Interviewer: The target is a phosphotyrosine protein phosphatase I domain-containing protein from Candidatus Uhrbacteria bacterium: MGMKILTMCAFGKNRSRYLAEYLEKKGYDTDFAGVCQDHDEVQEKIDVADVIIAVHPDIKEQLQLWYDVKQKMIIGLNVEDRPEVVLPEGKTLDGEAWGDFQEKEVYPKLIKDIEERLK

The starting binder is a nanobody: QVQLQESGGGSVQAGGSLKLSCAASGRGFRIIPMGWFRQAPGQDREFVATIFKSGSTRYADSVKGRFTISRDNAKNTGYLQMNSLKPEDTAVYYCAALVVIITPGLRSEDYWGQGTQVTVSS

Predicted complex (target, then binder):
Amino acid sequence: MGMKILTMCAFGKNRSRYLAEYLEKKGYDTDFAGVCQDHDEVQEKIDVADVIIAVHPDIKEQLQLWYDVKQKMIIGLNVEDRPEVVLPEGKTLDGEAWGDFQEKEVYPKLIKDIEERLK
Amino acid sequence: QVQLQESGGGSVQAGGSLKLSCAASGRGFRIIPMGWFRQAPGQDREFVATIFKSGSTRYADSVKGRFTISRDNAKNTGYLQMNSLKPEDTAVYYCAALVVIITPGLRSEDYWGQGTQVTVSS
């Protein structure tokens, strides 16, 4: 029975899912969620987790405001993917183009950041 | 833009009741949780209660059994019924919400009201 890691982003669909899958392939026991998902489901995942990894400082703050995080360790990464921050002014992406952007520009930053923390 | 406006504050005697309201206004948004926080002079802001869109609630131990949070999703309005009020409940009460802005490239953001004073005299 090893340490349980919960990764957290805004919606539980991109950054936290990708990071959890990456860590699972490295042998960690992981789950993922988003602060905007169903409260009872997210709170249950928080309750069983030993460590929470928030992908962005805003996510860490929102966890502490809206959920009962008790005294759990929360590791804060700094990986942005909001379109108005990461894309050229006025540009939007959707569908497969957004997925490709995540794969090429966002997820490598997640891996770099978490690998620094695991050292 | 989303704005939160509190109402219902005021002065009451210990043992009395007040009902606070928090109305959210704007376009293209959805509220995930709404909640109440309070701050007394010279103290840190403290959590009071939260209600999620699903109806799930959470309360600070100091208010359990006395306060009830509710929301009307159709009106984007939250309520805090405060019963059996004590002088220790005296504070500025702030409404807050985690909001999803419905625009291309969805995002979420916390919004805060400006606060409403609650004063409970002995």

Where do they meet?

Designer: Numbering each chain sequentially, the site centres on target Trp66, surrounded by binder Pro33, Phe37, Thr50, Ala96, Leu98 and Asp110. The binder's CDR2 loop faces target His39 and Asp40, while CDR3 reaches target Phe11, Arg82 and Glu84. All structures and binding effects here, however plausible, are computed rather than measured.

Interviewer: I'll name binder residues first, then their target partners. Ser56 hydrogen-bonds to Asp40, Ala97 grazes Trp66, and Leu98 rests against Val35, Cys36, Gln62 and Trp66. Do Ser56Tyr, Ala97Val and Leu98Phe give better affinity?

Designer: No, poorer predicted affinity. Val97 and Phe98 keep the same partners, while Tyr56 trades the Asp40 bond for packing on target His39. Losing that bond may contribute.

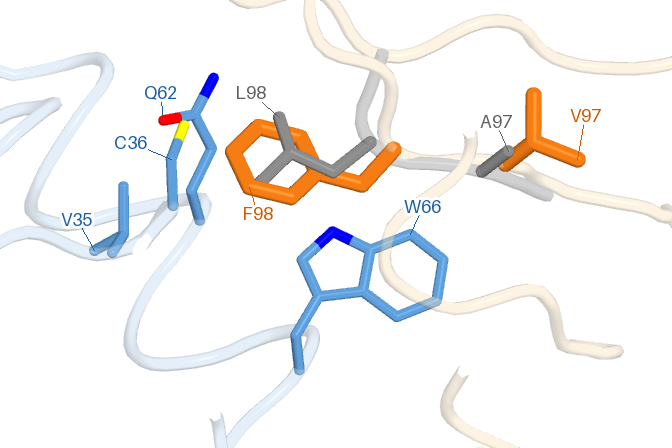
Leu98Phe and Ala97Val, with old side chains gray, new ones orange, and target Val35, Cys36, Gln62 and Trp66 blue. In every panel, a dashed line is a polar contact in that particular model; a bond that most other predictions lack is treated as absent in the text.

Interviewer: Phe52 contacts His39 and Tyr67, Ser54 brushes Asp38, and Arg107 pairs with Glu84 near Arg82. Will the target be bound less tightly after Phe52Tyr, Ser54Arg and Arg107Tyr?

Designer: No, more tightly in the prediction, making this the current lead. Tyr52 hydrogen-bonds to target His39 and the Trp66 backbone, and Arg54 forms a salt bridge with Asp38. Tyr107 lies against target Arg82 and Glu84, probably relieving repulsion between the arginines. Any of the three could help.

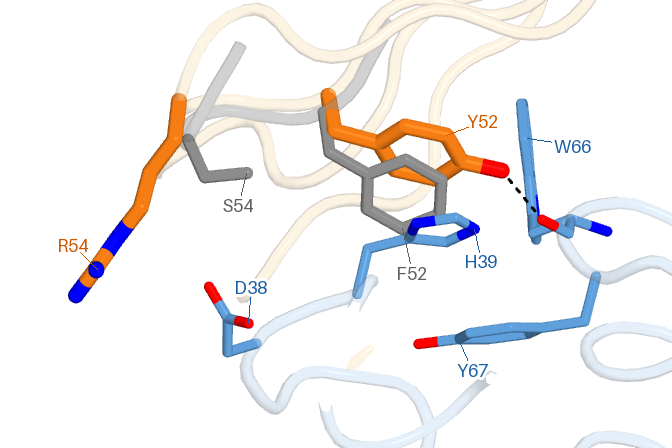
Phe52Tyr and Ser54Arg beside target Asp38, His39, Trp66 and Tyr67.

Interviewer: Ala96 touches Trp66, Pro104 touches Thr92, and Asp110 hydrogen-bonds to Trp66 beside Gln62 and Glu61. Is the design with Ala96Lys, Pro104Gln and Asp110Thr stronger or weaker than the current lead?

Designer: Much weaker, as modelled. Gln104 gains a bond to the target's Leu93 backbone, but Thr110 loses the Trp66 bond. Lys96 brings charge against hydrophobic target Leu65 and Trp66, which is probably costly.

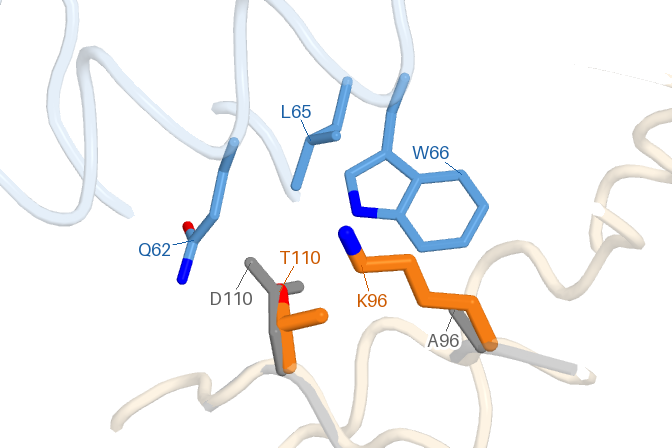
Asp110Thr and Ala96Lys beside target Gln62, Leu65 and Trp66.

Interviewer: Ile32 contacts Cys36, Tyr52 bonds to His39 and Trp66, and Tyr107 meets Arg82 and Glu84. Do Ile32Asn, Tyr52Gly and Tyr107Arg undermine the current lead?

Designer: Yes, they undermine predicted binding. Asn32 bonds to the target backbone at Cys36 and Gln37, and Arg107 regains its salt bridge, but glycine loses the tyrosine's contacts, perhaps outweighing both gains.

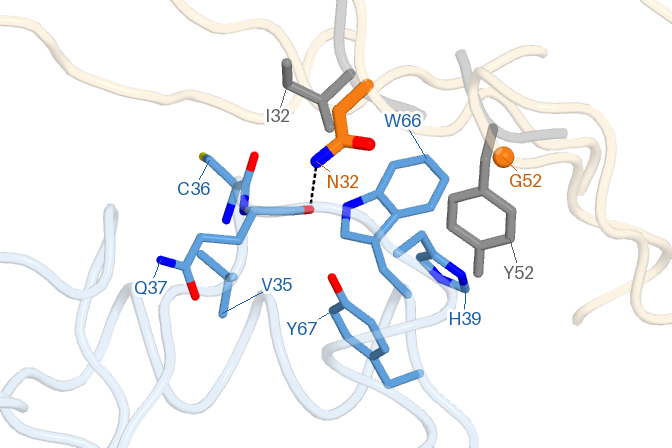
Ile32Asn and Tyr52Gly near target Cys36, Gln37, His39 and Trp66.

Interviewer: Arg58 rests on Asp68, Leu98 on the Trp66 patch, and Tyr107 on Arg82 and Glu84. Assess whether Arg58Gln, Leu98Phe and Tyr107Arg damage binding.

Designer: They do; predicted binding suffers greatly. No reliable pose emerges, so contacts cannot explain why.

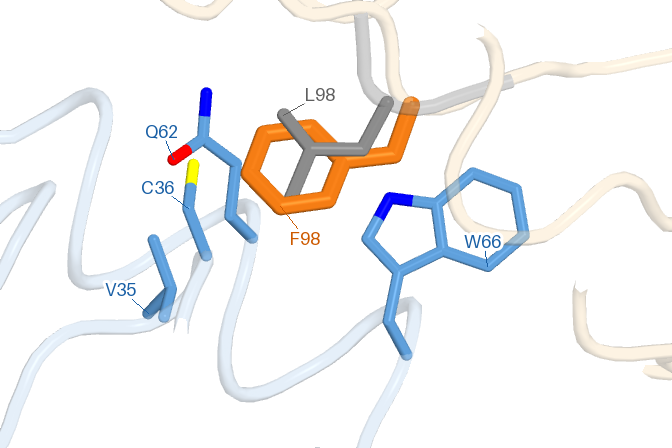
Leu98Phe among target Val35, Cys36, Gln62 and Trp66.

Interviewer: Thr50 touches Trp66, Tyr52 bonds to His39 and Trp66, and Ser108 skims Ala10, Phe11, Cys36 and Gln62. Do Thr50Met, Tyr52Thr and Ser108Met improve affinity?

Designer: No, computed affinity is about equal, so the current lead stays. Thr52 touches target His39 without either hydrogen bond. Met50 reaches His39 too, and Met108 packs against target Ala10, Val35, Cys36 and Gln62, possibly compensating.

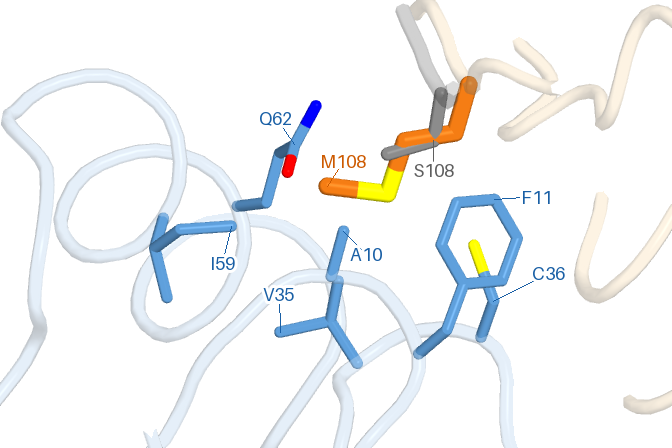
Ser108Met among target Ala10, Val35, Cys36 and Gln62.

Interviewer: Ile31 has no steady partner, Ile32 touches Cys36, and Tyr52 holds His39 and Trp66. Will binding be looser after Ile31Val, Ile32Asn and Tyr52Ser?

Designer: No, it is predicted to be about as tight, and the current lead stands. Val31 remains unengaged, and Asn32 repeats its backbone bonds. Ser52 touches target His39 and, along with binder Arg54, engages target Asp40, which may offset losing tyrosine.

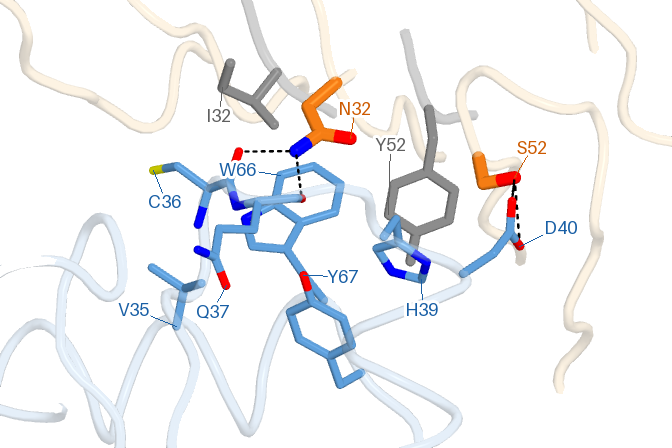
Tyr52Ser and Ile32Asn near target Cys36, Gln37, His39 and Asp40.

Interviewer: Arg58 contacts Asp68, Pro104 contacts Thr92, and Ser108 skims the Cys36 patch. Do Arg58Val, Pro104Phe and Ser108Arg make a stronger or weaker binder?

Designer: A far weaker one by prediction, with no dependable pose. Arginine might suit that largely nonpolar patch less than methionine does, but that is conjecture.

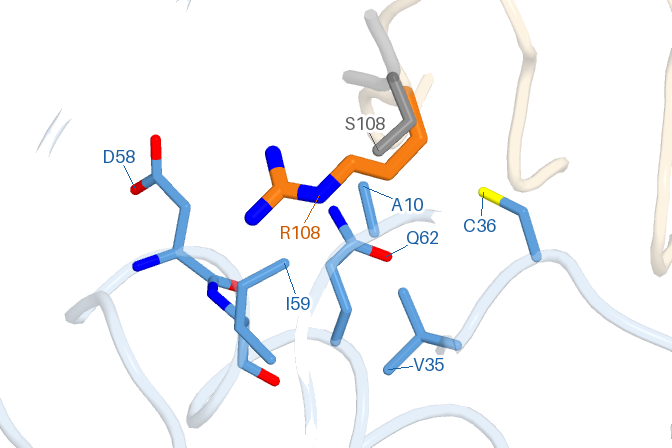
Ser108Arg near target Ala10, Cys36, Ile59 and Gln62.

Interviewer: Pro33 rests on Trp66, Gly35 grazes it, and Gly105 grazes Pro83. Do Pro33Tyr, Gly35Thr and Gly105Met undermine the interface?

Designer: Yes, severely in the model, which cannot place the binder confidently. Larger side chains may crowd target Trp66.

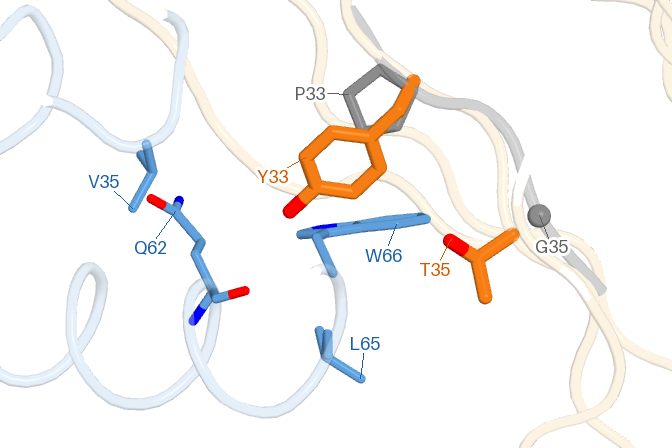
Pro33Tyr and Gly35Thr, overlaid on the earlier pose, near target Leu65 and Trp66.

Interviewer: Thr50 and Leu98 both flank Trp66. Assess whether Thr50Glu and Leu98Ile damage binding.

Designer: They do; expected binding falls sharply, and the pose is uncertain. A charge beside the target's ring, or isoleucine's different branching, could be responsible.

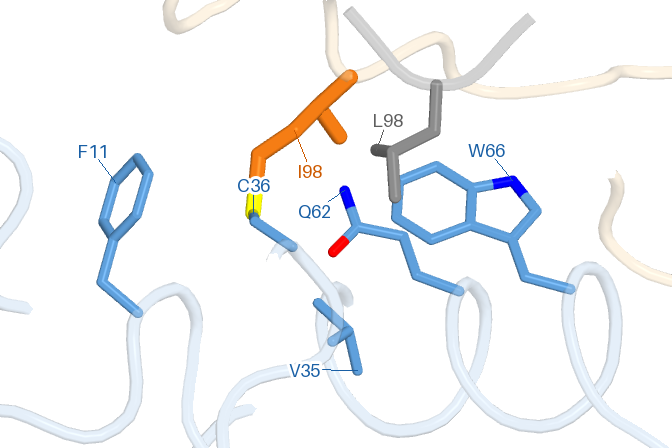
Leu98Ile among target Phe11, Cys36, Gln62 and Trp66.

Interviewer: Gly35 brushes Trp66, Arg58 meets Asp68, and Asp110 bonds to Trp66. Do Gly35Ser, Arg58His and Asp110Gln give better affinity?

Designer: No, far poorer predicted affinity. Glutamine may be too long to keep that bond, though there is no trustworthy pose to check.

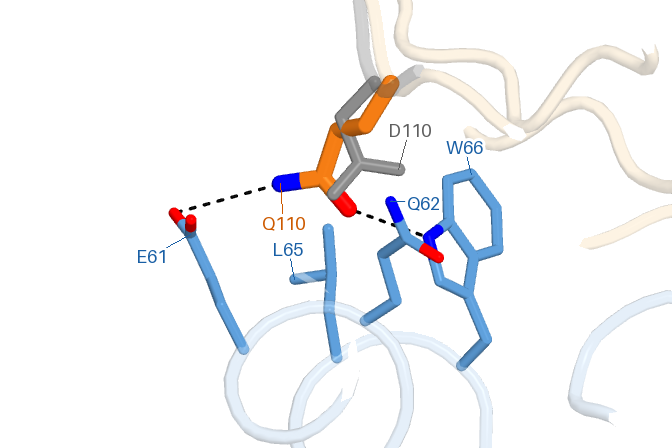
Asp110Gln beside target Glu61, Gln62, Leu65 and Trp66.

Interviewer: Pro33 contacts Trp66, Gly105 skims Pro83, and Leu106 contacts Phe11. Will the target be held less tightly after Pro33Ser, Gly105Ser and Leu106Pro?

Designer: No, more tightly as computed, and this becomes the current lead. Ser33 and Pro106 keep those partners, while Ser105 packs against target Pro83 and Trp98 and bonds to the Leu93 backbone. Replacing glycine and adding proline may also stiffen CDR3, lowering the cost of ordering it.

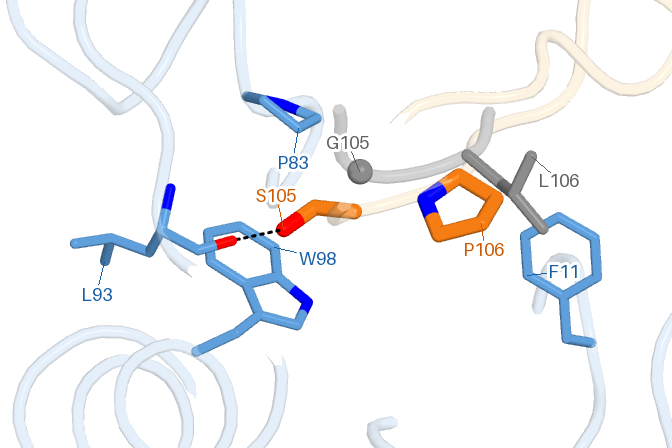
Gly105Ser and Leu106Pro near target Phe11, Pro83, Leu93 and Trp98.

Interviewer: Thr50 touches Trp66, Asp110 bonds to it, and Arg58 now only brushes Leu65 through Asp68. Is the design with Thr50Leu, Arg58Tyr and Asp110Tyr stronger or weaker?

Designer: Much weaker in the prediction, without a settled pose. Extra bulk around target Trp66 is one possible cause.

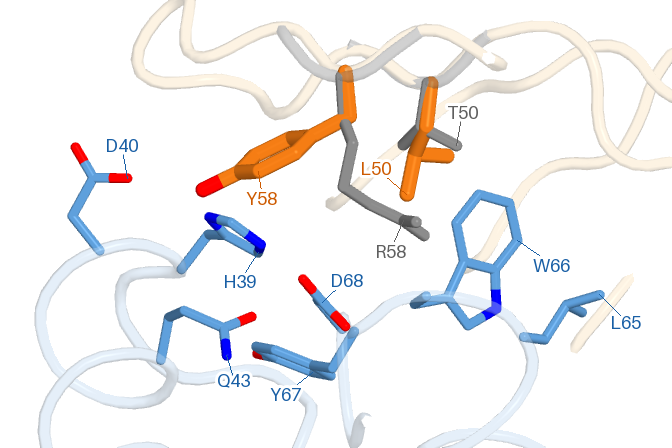
Arg58Tyr and Thr50Leu, overlaid on the earlier pose, near target His39, Trp66 and Asp68.

Interviewer: Ile32 meets Cys36, Gly35 grazes Trp66, and Leu98 contacts Cys36, Gln62 and Trp66. Do Ile32Pro, Gly35Tyr and Leu98Ile undermine the current lead?

Designer: Yes, modelled binding drops steeply, and the contacts are unresolved. Tyrosine may not fit where glycine sits, and proline could distort CDR1.

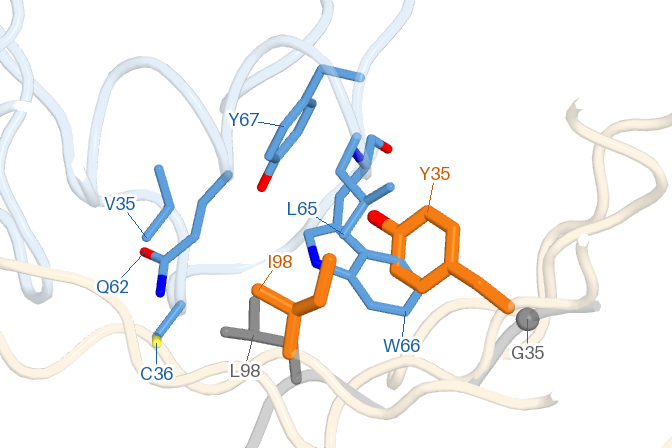
Leu98Ile and Gly35Tyr, overlaid on the earlier pose, near target Cys36, Gln62 and Trp66.

Interviewer: Ser33 touches Trp66, Leu98 has those same three partners, and Tyr107 packs along Arg82, Pro83 and Glu84, bonding to the last. Assess whether Ser33Thr, Leu98Ala and Tyr107Ile damage binding.

Designer: They do; predicted binding suffers badly. Thr33 and Ala98 touch only target Trp66, and Ile107 keeps only Arg82. The lost packing and hydrogen bond probably matter.

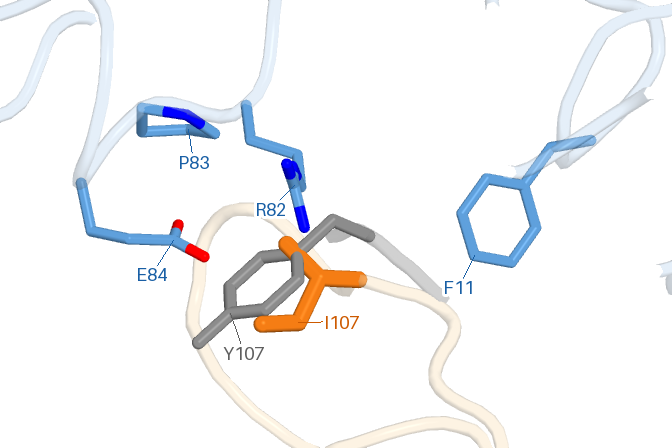
Tyr107Ile beside target Phe11, Arg82, Pro83 and Glu84.

Interviewer: Ser105 engages Pro83, Trp98 and the Leu93 backbone, while Asp110 bonds to Trp66. Do Ser105Thr and Asp110Asn give better affinity?

Designer: Yes, better predicted affinity, so both mutations are kept. Thr105 makes only glancing contacts, Asn110 retains its bond, and binder Ser108 gains a backbone hydrogen bond to target Gln62. Removing negative charge near target Glu61 may help, though the contacts don't settle it.

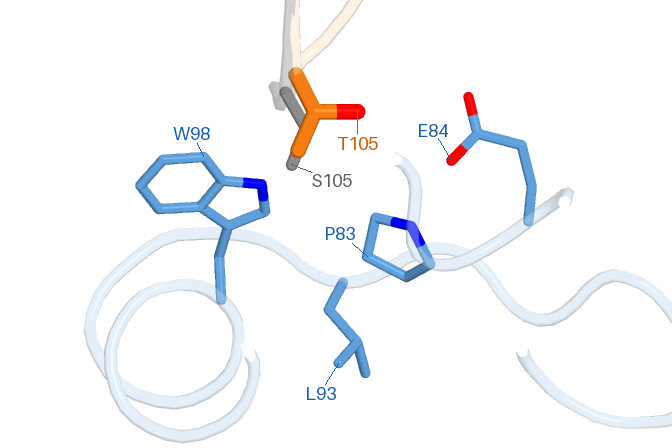
Ser105Thr near target Pro83, Glu84, Leu93 and Trp98.

Interviewer: Which design is best overall?

Designer: That one, predicted to bind far better than the start. It carries Pro33Ser, Phe52Tyr, Ser54Arg, Gly105Thr, Leu106Pro, Arg107Tyr and Asp110Asn: QVQLQESGGGSVQAGGSLKLSCAASGRGFRIISMGWFRQAPGQDREFVATIYKRGSTRYADSVKGRFTISRDNAKNTGYLQMNSLKPEDTAVYYCAALVVIITPTPYSENYWGQGTQVTVSS

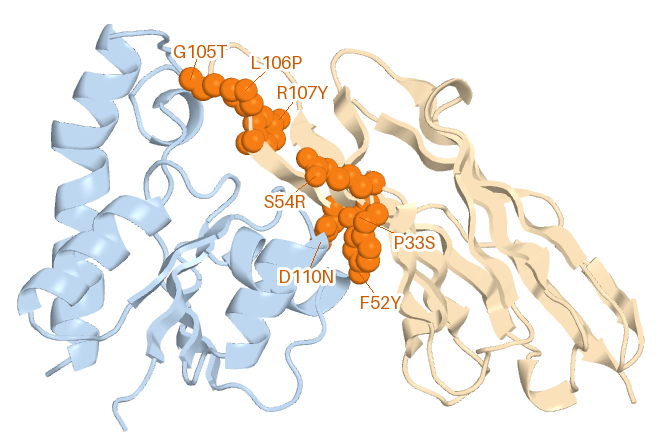
The final complex, with the target pale blue, the binder pale orange and mutated side chains as orange spheres.

Interviewer: What does this target want from a binder?

Designer: The predictions favor a snug, uncharged pocket for target Trp66: binder Ser33, Thr50, Ala96 and Leu98, with Asn110 supplying a hydrogen bond. Aromatic binder Phe37 and Trp112 cover target Leu65, and nonpolar Val100 and Pro106 cover target Phe11.

Facing target Asp38, His39 and Asp40, they favor a positive charge and hydroxyl groups, as in binder Arg54, Tyr52 and Ser56. Beside target Arg82, they favor tyrosine at binder position 107.

They disfavor designs that replace binder Leu98, Gly35 or Arg58, or put charge at 50 or 96. Every mutation comes with others, so each preference remains an inference.